Antibody variants against a pyridoxamine 5'-phosphate oxidase N-terminal domain-containing protein

The binder, an antibody Fv, covers a mostly helical surface on a pyridoxamine 5'-phosphate oxidase N-terminal domain-containing protein. A stretch rich in arginine and lysine runs into a patch of hydrophobic side chains. All structures and outcomes here are computed, not measured.

Target sequence: MTLSPALSALADESFVSLTTFRRSGVGVSTPVWISRDGTELIVTTPRKSGKVKRLRNDPRVTLVPCDRRGRVKEGAAVVEGSARIVSDEETVERLGKVFARKYRLEYRVFLFIEGIVTRGDRTRVMLRISDR

Starting binder: VH: EVQLVQSGAEVKKPGSSVKVSCKASGYTFTDAAISWVRQAPGQGLEWMGEINPDRGKTYYAQKFQGRVTITADESTSTAYMELSSLRSEDTAVYYCARIQFDGYDYFDYWGQGTLVTVSS VL: NFMLTQPHSVSESPGKTVTISCTRSSGSIGGLDLQWYQQRPGSAPTTVIYRANKRPSGVPDRFSGSIDSSSNSASLTISGLKTEDEADYYCQSVDTSLIMLVFGGGTKLTVL

Here is the predicted structure of the unmutated complex.
């Protein structure tokens, strides 16, 4: 199967504003790097992130193109999706190569800074995003 | 087998430019980045810049910004480094080196080096 | 930006253990983007350690790497020193503000 047209258009973006939801229904939006693996979009995030906690309760997401600070152009189309968490080491490592290929030195800088902030805890998971 | 084969030694006058080539084989050219690293005689290694041929994105060391241009030709699997406004201190061996996108974060294959001599 | 400072030279006898230091002048070294390269005379460099403490395939386990956060330094340790280990050694990391790669000044290892 191919990625839906709406999700496919997001694969060419650098950043999207990814919204995940609290149990209350309140959305929390953060800018994330976006990439593609086969028929799904992928996002990398720390294992202990709020995104991961929220997605364990509610797999719904929305995505909209944004800049690196999360600023969304007025009128941008909001795309709906479903995210699942992938945490097995082999798949996370393989999908990390997709991000390294797309973002090269910026991704390396990002991981370096994250390693300092997390005191060397660099455990990451992947989010695989498909149609609902 | 992965190979990076560089163009031959060059002798240049101050103020001119040089363009060194690095022909890659043994892998899909767009599956890895190519960096350029130089080494002046008796000195250490100095990173100059890098190109990701998959997207054509380039990175340059601040010292060389404005004087170095790194390009790639996917059809010939060849990367190029052009250094302009040459000075005698640019005399060095210039290496190309491959770095994979898989987060290994090191140069796994190197070209044989190209000596560029800048003298009047 | 920052510097990676290495001793100019170190020497040690065959069979012994040598440690080469690499000190980062600003910003934390704890991000684990730290590589070690070996360069024998007349040759291109080869990698002996990446991500602070990992070895590429084919590199003997007598090469090891570590990070010391208290001194903001990395170390390359070579045990069971052999005459073929005589080479120049460079550490390398990333500059987060300039988005570029940086090498240390290099250390000449002499095996006496």
């Amino acid at each position: 199967m191919t990625l839906s047209p709406a999700l496919s258009a997001l694969a060419d973006e650098s950043f999207v504003s990814l919204t995940t939801f609290r149990r209350s229904g309140v959305g929390v939006s953060t800018p994330v790097w976006i990439s593609r693996d086969g028929t799904e979009l992928i996002v990398t995030t720390p294992r202990k992130s709020g995104k991961v906690k929220r997605l364990r309760n509610d797999p719904r997401v929305t995505l909209v193109p944004c800049d690196r600070r999360g600023r969304v152009k007025e009128g941008a189309a909001v795309v709906e999706g479903s995210a699942r968490i992938v945490s097995d080491e082999e798949t996370v490592e393989r999908l990390g190569k997709v991000f390294a290929r797309k973002y090269r030195l910026e991704y390396r800088v990002f991981l370096f800074i994250e390693g300092i902030v997390t005191r060397g805890d660099r455990t990451r998971v992947m989010l695989r995003i498909s149609d609902r | 087998e992965v190979q990076l084969v560089q163009s031959g030694a060059e002798v240049k006058k101050p103020g001119s430019s040089v363009k060194v080539s690095c022909k890659a084989s043994g892998y899909t050219f767009t599956d890895a980045a190519i960096s350029w690293v130089r080494q002046a005689p008796g000195q250490g290694l100095e990173w100059m810049g890098e190109i990701n041929p998959d997207r054509g994105k380039t990175y340059y060391a601040q010292k060389f910004q404005g004087r170095v241009t790194i390009t790639a030709d996917e059809s010939t699997s060849t990367a190029y480094m052009e250094l302009s406004s040459l000075r005698s201190e640019d005399t060095a061996v210039y290496y190309c080196a491959r770095i994979q996108f898989d987060g290994y974060d090191y140069f796994d294959y190197w070209g044989q080096g190209t000596l560029v001599t800048v003298s009047s | 930006n920052f510097m990676l400072t290495q001793p100019h030279s170190v020497s040690e006898s065959p069979g012994k253990t040598v440690t080469i230091s690499c000190t980062r002048s600003s910003g934390s070294i704890g991000g684990l983007d730290l590589q070690w390269y070996q360069q024998r005379p007349g040759s291109a460099p080869t990698t002996v350690i990446y991500r602070a403490n990992k070895r590429p395939s084919g590199v003997p386990d007598r090469f090891s790497g570590s990070i010391d956060s208290s001194s903001n330094s990395a170390s390359l340790t070579i045990s069971g020193l052999k005459t073929e280990d005589e080479a120049d050694y460079y550490c390398q990391s990333v500059d987060t503000s300039l988005i570029m790669l940086v090498f240390g000044g290099g250390t000449k290892l002499t095996v006496l």

Numbering is sequential along each chain and follows no antibody scheme. Binder residues are marked heavy-chain or light-chain, and unmarked residues belong to the target. The starting binder serves as the first lead.

Trial 1 makes heavy-chain E50Y, which sharply lowers predicted affinity with the current lead as the baseline. This CDR-H2 glutamate lies against target R104 and forms a salt bridge with it. Tyrosine removes the charge and adds bulk, either of which could explain the loss. The variant has no reliable pose, so its contacts are unknown.

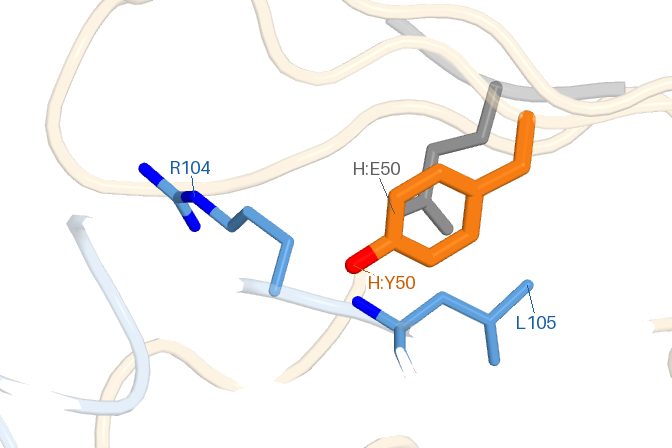
Heavy-chain E50Y beside target R104 and L105, with the old side chain gray, the new one orange and target residues blue. Here and below, any dashes link polar atoms that lie close in one sampled model; some don't hold up in repeat predictions, and the text doesn't count them.

Trial 2 combines heavy-chain F101Y with light-chain L32K/D33L, and the complex is predicted to be far looser. In the lead, heavy-chain F101 rests on A100, R101 and R104, light-chain L32 touches R122, and light-chain D33 pairs with R108. Losing that salt bridge is a plausible cause, but the variant cannot be placed with confidence.

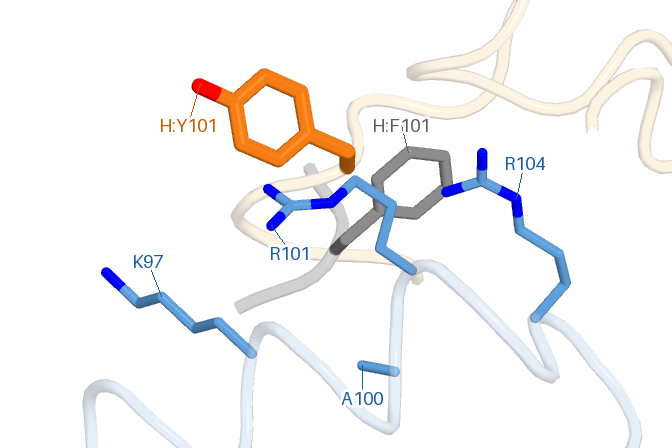
Heavy-chain F101Y with target K97, A100, R101 and R104.

Trial 3 is variant heavy-chain N52Q/F101D/D102Y; predicted affinity is greatly decreased. The substitutions lengthen an asparagine that hydrogen-bonds to the R101 backbone, remove the ring lying over R101 and R104, and replace an aspartate beside K97. With no dependable new pose, any of them could be responsible.

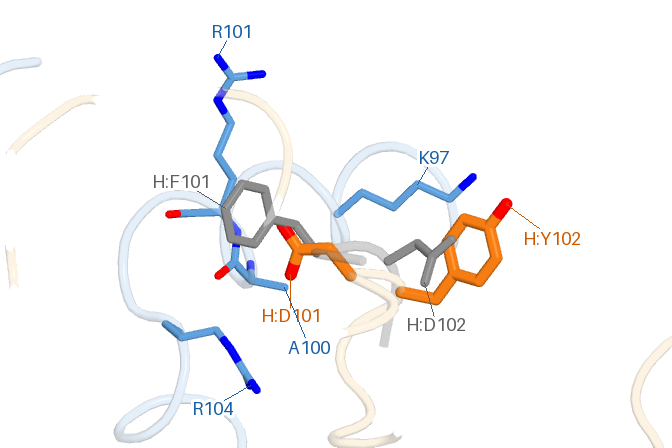
Heavy-chain F101D/D102Y laid onto the earlier design's pose, near target K97, A100, R101 and R104.

Trial 4 pairs heavy-chain K57Q with light-chain I99V/L101Q. Versus the current lead, it is predicted to bind far worse. Glutamine cannot keep the lysine's salt bridge to E106, while the CDR-L3 substitutions shorten a side chain resting on L105 and V109 and make a marginal neighbor polar. Both charge pairing and packing may suffer, though the new contacts are unresolved.

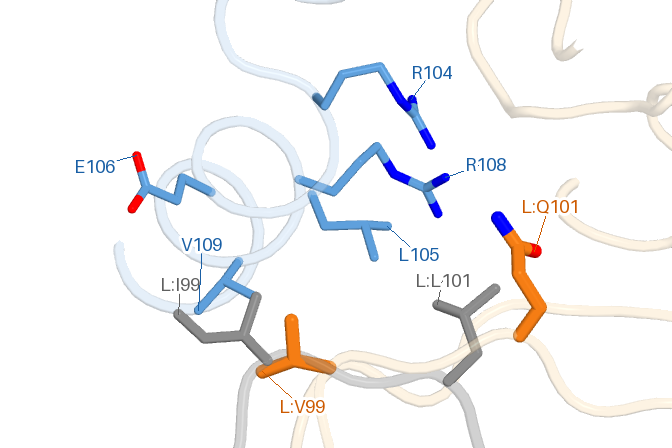
Light-chain I99V/L101Q near target L105, E106, R108 and V109.

Trial 5 places heavy-chain F101Y alone in the current lead and leaves predicted binding about where it was. The CDR-H3 ring still covers R101 and R104, though no longer A100. This tolerance suggests that the loss in trial 2 involves the light-chain substitutions. The lead keeps phenylalanine.

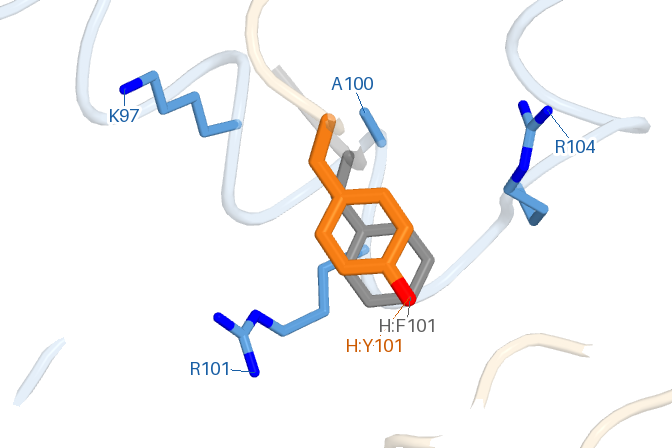
Heavy-chain F101Y among target K97, A100, R101 and R104.

Trial 6 concerns heavy-chain D105W: predicted binding stays roughly put. This CDR-H3 position keeps its hydrogen bond to R108, which uses the binder's backbone. Tryptophan also reaches L111, but packing on A100 and R108 is lost elsewhere, perhaps cancelling the gain. It is not retained.

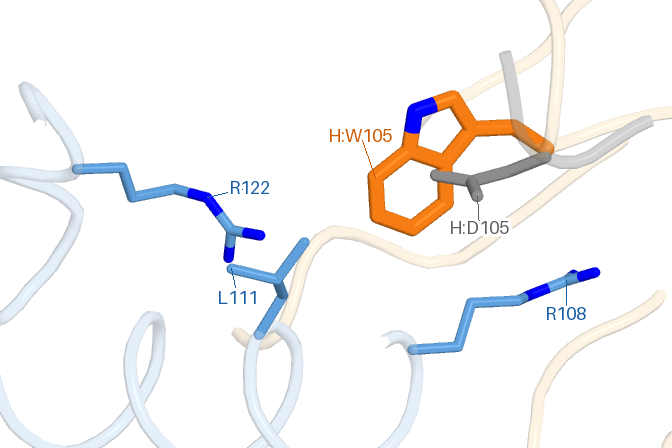
Heavy-chain D105W with target R108, L111 and R122.

Trial 7 joins heavy-chain I99S/G103P to light-chain I99E and raises predicted affinity above that of the current lead. In CDR-H3, serine replaces nonpolar contact with a hydrogen bond to R104, and proline fits against A100, Y107 and L111 where glycine only grazed A100. The light-chain glutamate keeps V109, loses L105 and sits near the like-charged E106. Contacts with K97 and the Y103 backbone also disappear. The heavy-chain gains may outweigh these costs, but no substitution is isolated. All three enter the lead.

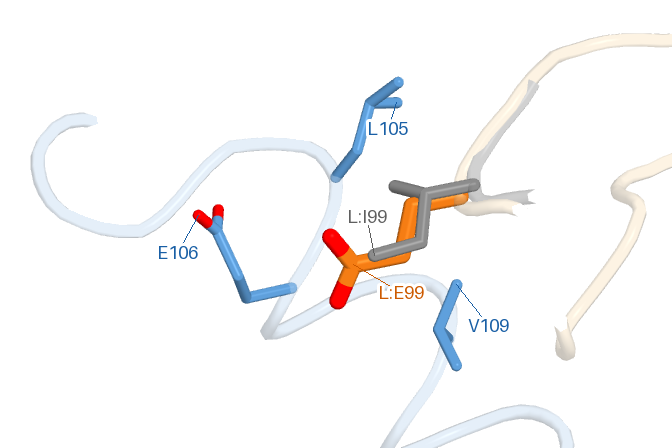
Light-chain I99E beside target L105, E106 and V109.

Trial 8 introduces heavy-chain Y59N/F101T, and the modelled complex is much looser than with the current lead. The tyrosine spans R104, L105 and E106, and the phenylalanine covers R101 and R104. Small polar residues probably cannot replace these broad surfaces, and no convincing pose emerges.

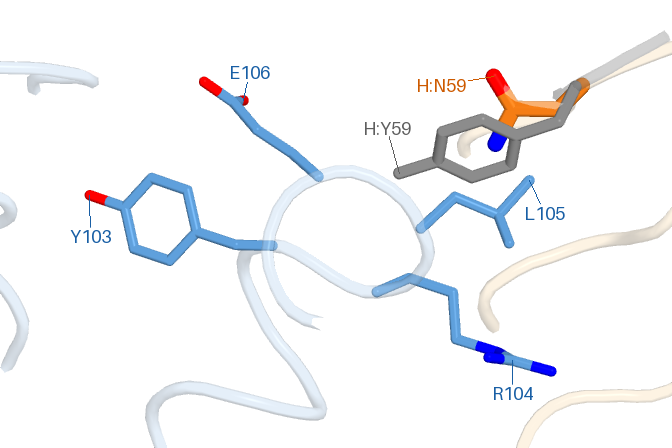
Heavy-chain Y59N with target Y103, R104, L105 and E106.

Trial 9 is variant light-chain L32K/T96A; predicted affinity is increased. Light-chain L32 now has no steady target contact, and neither does the lysine. In CDR-L3, alanine keeps threonine's contacts with V109 and I113 and gives up F112. A small nonpolar residue may suit this patch, but the contacts do not clearly explain the gain. Both substitutions are carried forward.

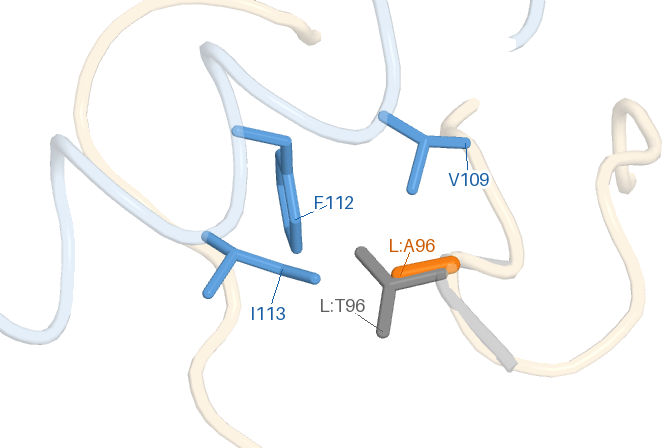
Light-chain T96A beside target V109, F112 and I113.

Trial 10 combines heavy-chain D102L/Y104F with light-chain G30V. Versus the current lead, it is expected to bind far worse. The tyrosine rests on L111, while the aspartate and glycine only brush the target. These modest contacts do not explain so large a loss, and the variant's placement is uncertain.

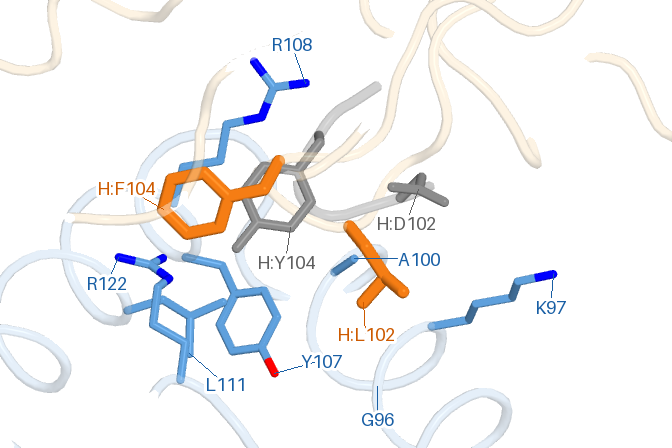
Heavy-chain D102L/Y104F near target K97, A100, Y107 and L111.

Trial 11 puts heavy-chain R55Y/P103G/D105Y into the current lead and shifts predicted binding very unfavorably. The arginine sits near the like-charged K102, so replacing it might offer relief. However, the variant also gives up the proline's packing and the salt bridges that heavy-chain D105 now makes with R104 and R108. Those losses may dominate, although there is no trustworthy pose to check.

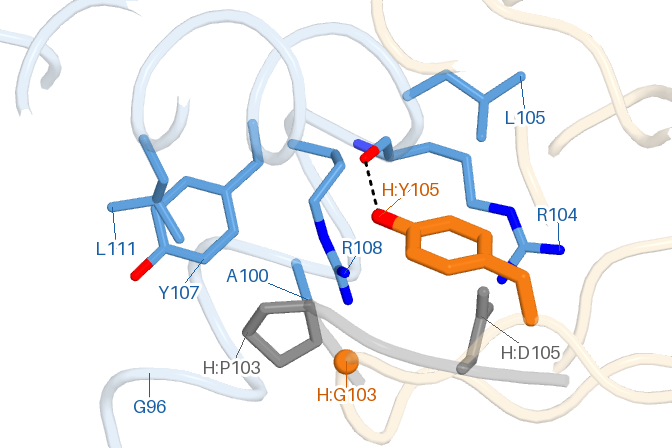
Heavy-chain P103G/D105Y with target A100, R104, Y107, R108 and L111.

Trial 12 concerns heavy-chain T30E with light-chain A96M: predicted binding goes down steeply. The CDR-H1 threonine bonds to R101 through its backbone, which glutamate could in principle also do. Methionine may crowd V109 and I113, but that remains a guess without a settled structure.

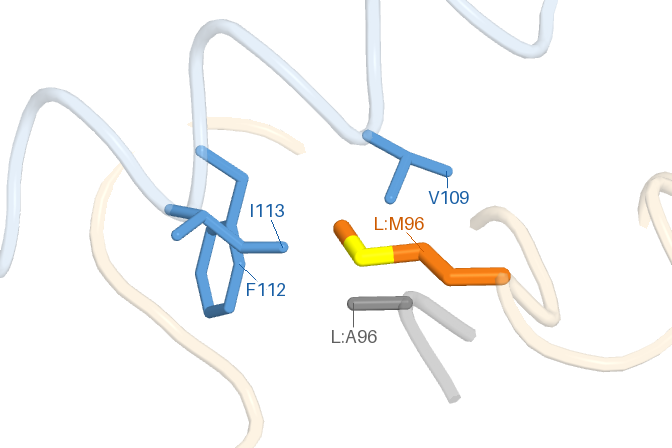
Light-chain A96M beside target V109, F112 and I113.

Trial 13 makes heavy-chain Y59F, which raises predicted affinity with the current lead as the baseline. The CDR-H2 ring stays against R104, L105 and E106 but loses its hydrogen bond to E106, while heavy-chain K57 gains contact with Y103. The ring seems to be the useful part, and the hydroxyl's bond may not repay the cost of shedding water. Phenylalanine joins the lead.

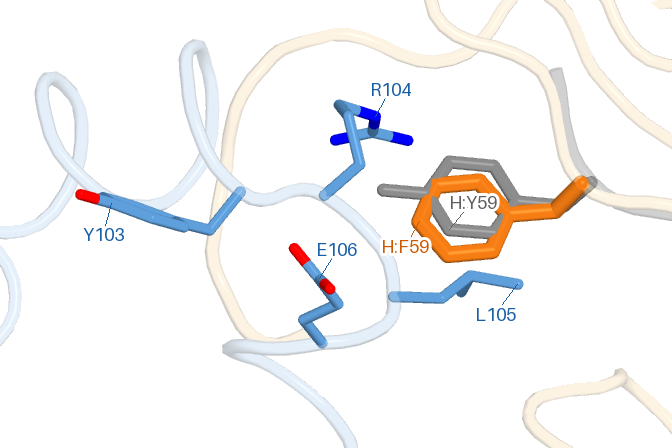
Heavy-chain Y59F with target Y103, R104, L105 and E106.

Trial 14 pairs heavy-chain N52D/S99I with light-chain M100G, giving a complex predicted to be far looser. Aspartate cannot donate a hydrogen bond to the R101 backbone as asparagine can, and isoleucine cannot keep serine's bond to R104. The methionine only skims L105. Lost hydrogen bonds are a reasonable explanation, though the new geometry is undetermined.

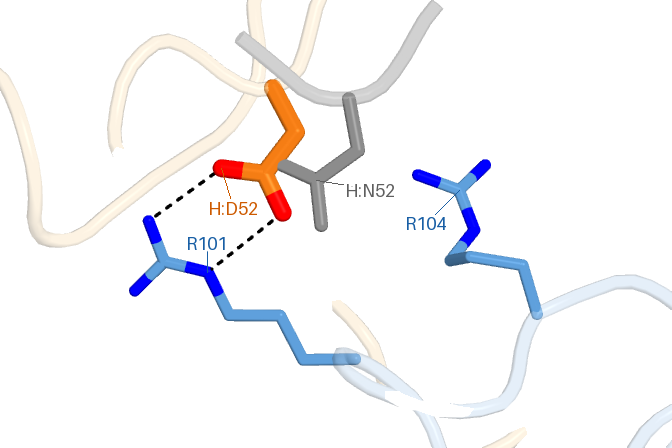
Heavy-chain N52D near target R101 and R104.

Trial 15 is variant heavy-chain A33Q/D54E with light-chain S28V; predicted affinity is greatly decreased. The alanine lies at the edge of R104, the aspartate pairs with R101, and the serine touches I116. Each replacement is larger, so crowding is possible, but no reliable pose confirms it.

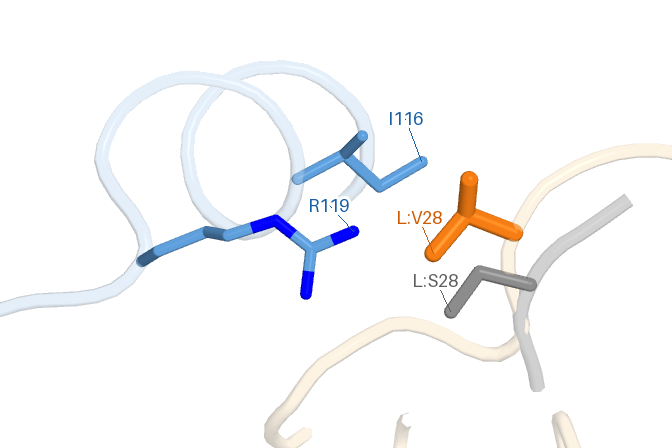
Light-chain S28V with target I116 and R119.

Trial 16 combines heavy-chain F59Y/D105S with light-chain A96T. Versus the current lead, it is predicted to bind far worse. Tyrosine regains its bond to E106 and threonine its contact with F112, while heavy-chain K57 loses Y103. Serine keeps the backbone bond to R108 but forfeits the salt bridges to R104 and R108. The missing charge probably matters, although the two reversions may share the cost.

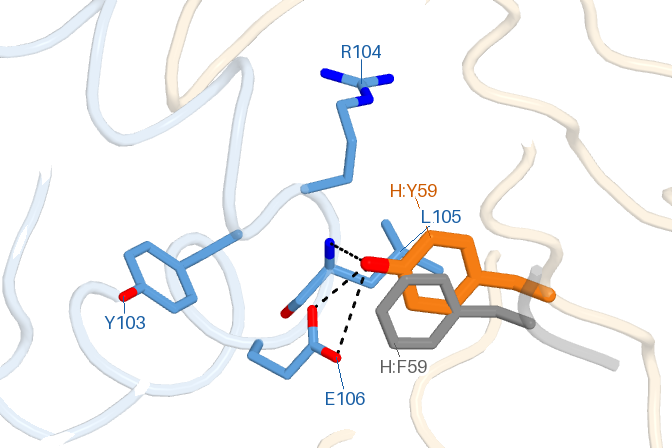
Heavy-chain F59Y with target Y103, R104, L105 and E106.

The best design overall comes from trial 13 and is predicted to bind far better than the start, with a confidently modelled interface. It carries heavy-chain Y59F/I99S/G103P and light-chain L32K/T96A/I99E.

Final binder: VH: EVQLVQSGAEVKKPGSSVKVSCKASGYTFTDAAISWVRQAPGQGLEWMGEINPDRGKTFYAQKFQGRVTITADESTSTAYMELSSLRSEDTAVYYCARSQFDPYDYFDYWGQGTLVTVSS VL: NFMLTQPHSVSESPGKTVTISCTRSSGSIGGKDLQWYQQRPGSAPTTVIYRANKRPSGVPDRFSGSIDSSSNSASLTISGLKTEDEADYYCQSVDASLEMLVFGGGTKLTVL

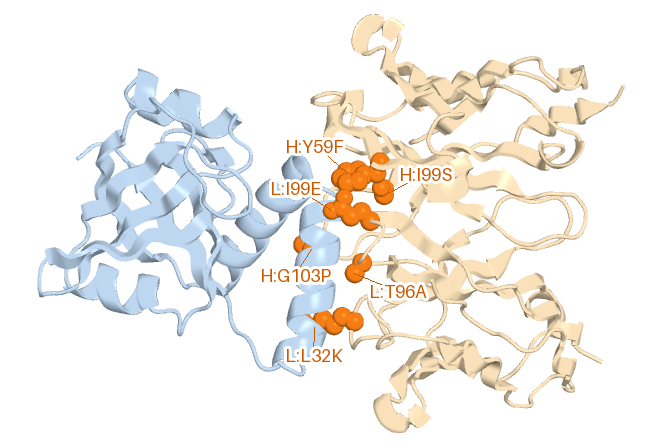
The whole final complex, with the target pale blue, the binder pale orange and side chains that differ from the start as orange spheres.

The predictions favor a binder that surrounds the target's arginines with acidic and hydrogen-bonding partners. Target R101 pairs with heavy-chain D31 and D54, and its backbone bonds to heavy-chain N52. Target R104 meets heavy-chain E50, S99 and D105, while target R108 meets heavy-chain D105 and light-chain D33.

Around this network, they favor aromatic rings at heavy-chain 59 and 101, with phenylalanine preferred at the former and either phenylalanine or tyrosine tolerated at the latter. Compact heavy-chain P103 and light-chain A96 appear to suit the hydrophobic patch, though neither is tested alone. The predictions argue against removing the arginines' salt-bridge partners, swapping the rings for small polar residues or enlarging small residues close to the target. Of these warnings, only the one for heavy-chain E50 rests on a single substitution.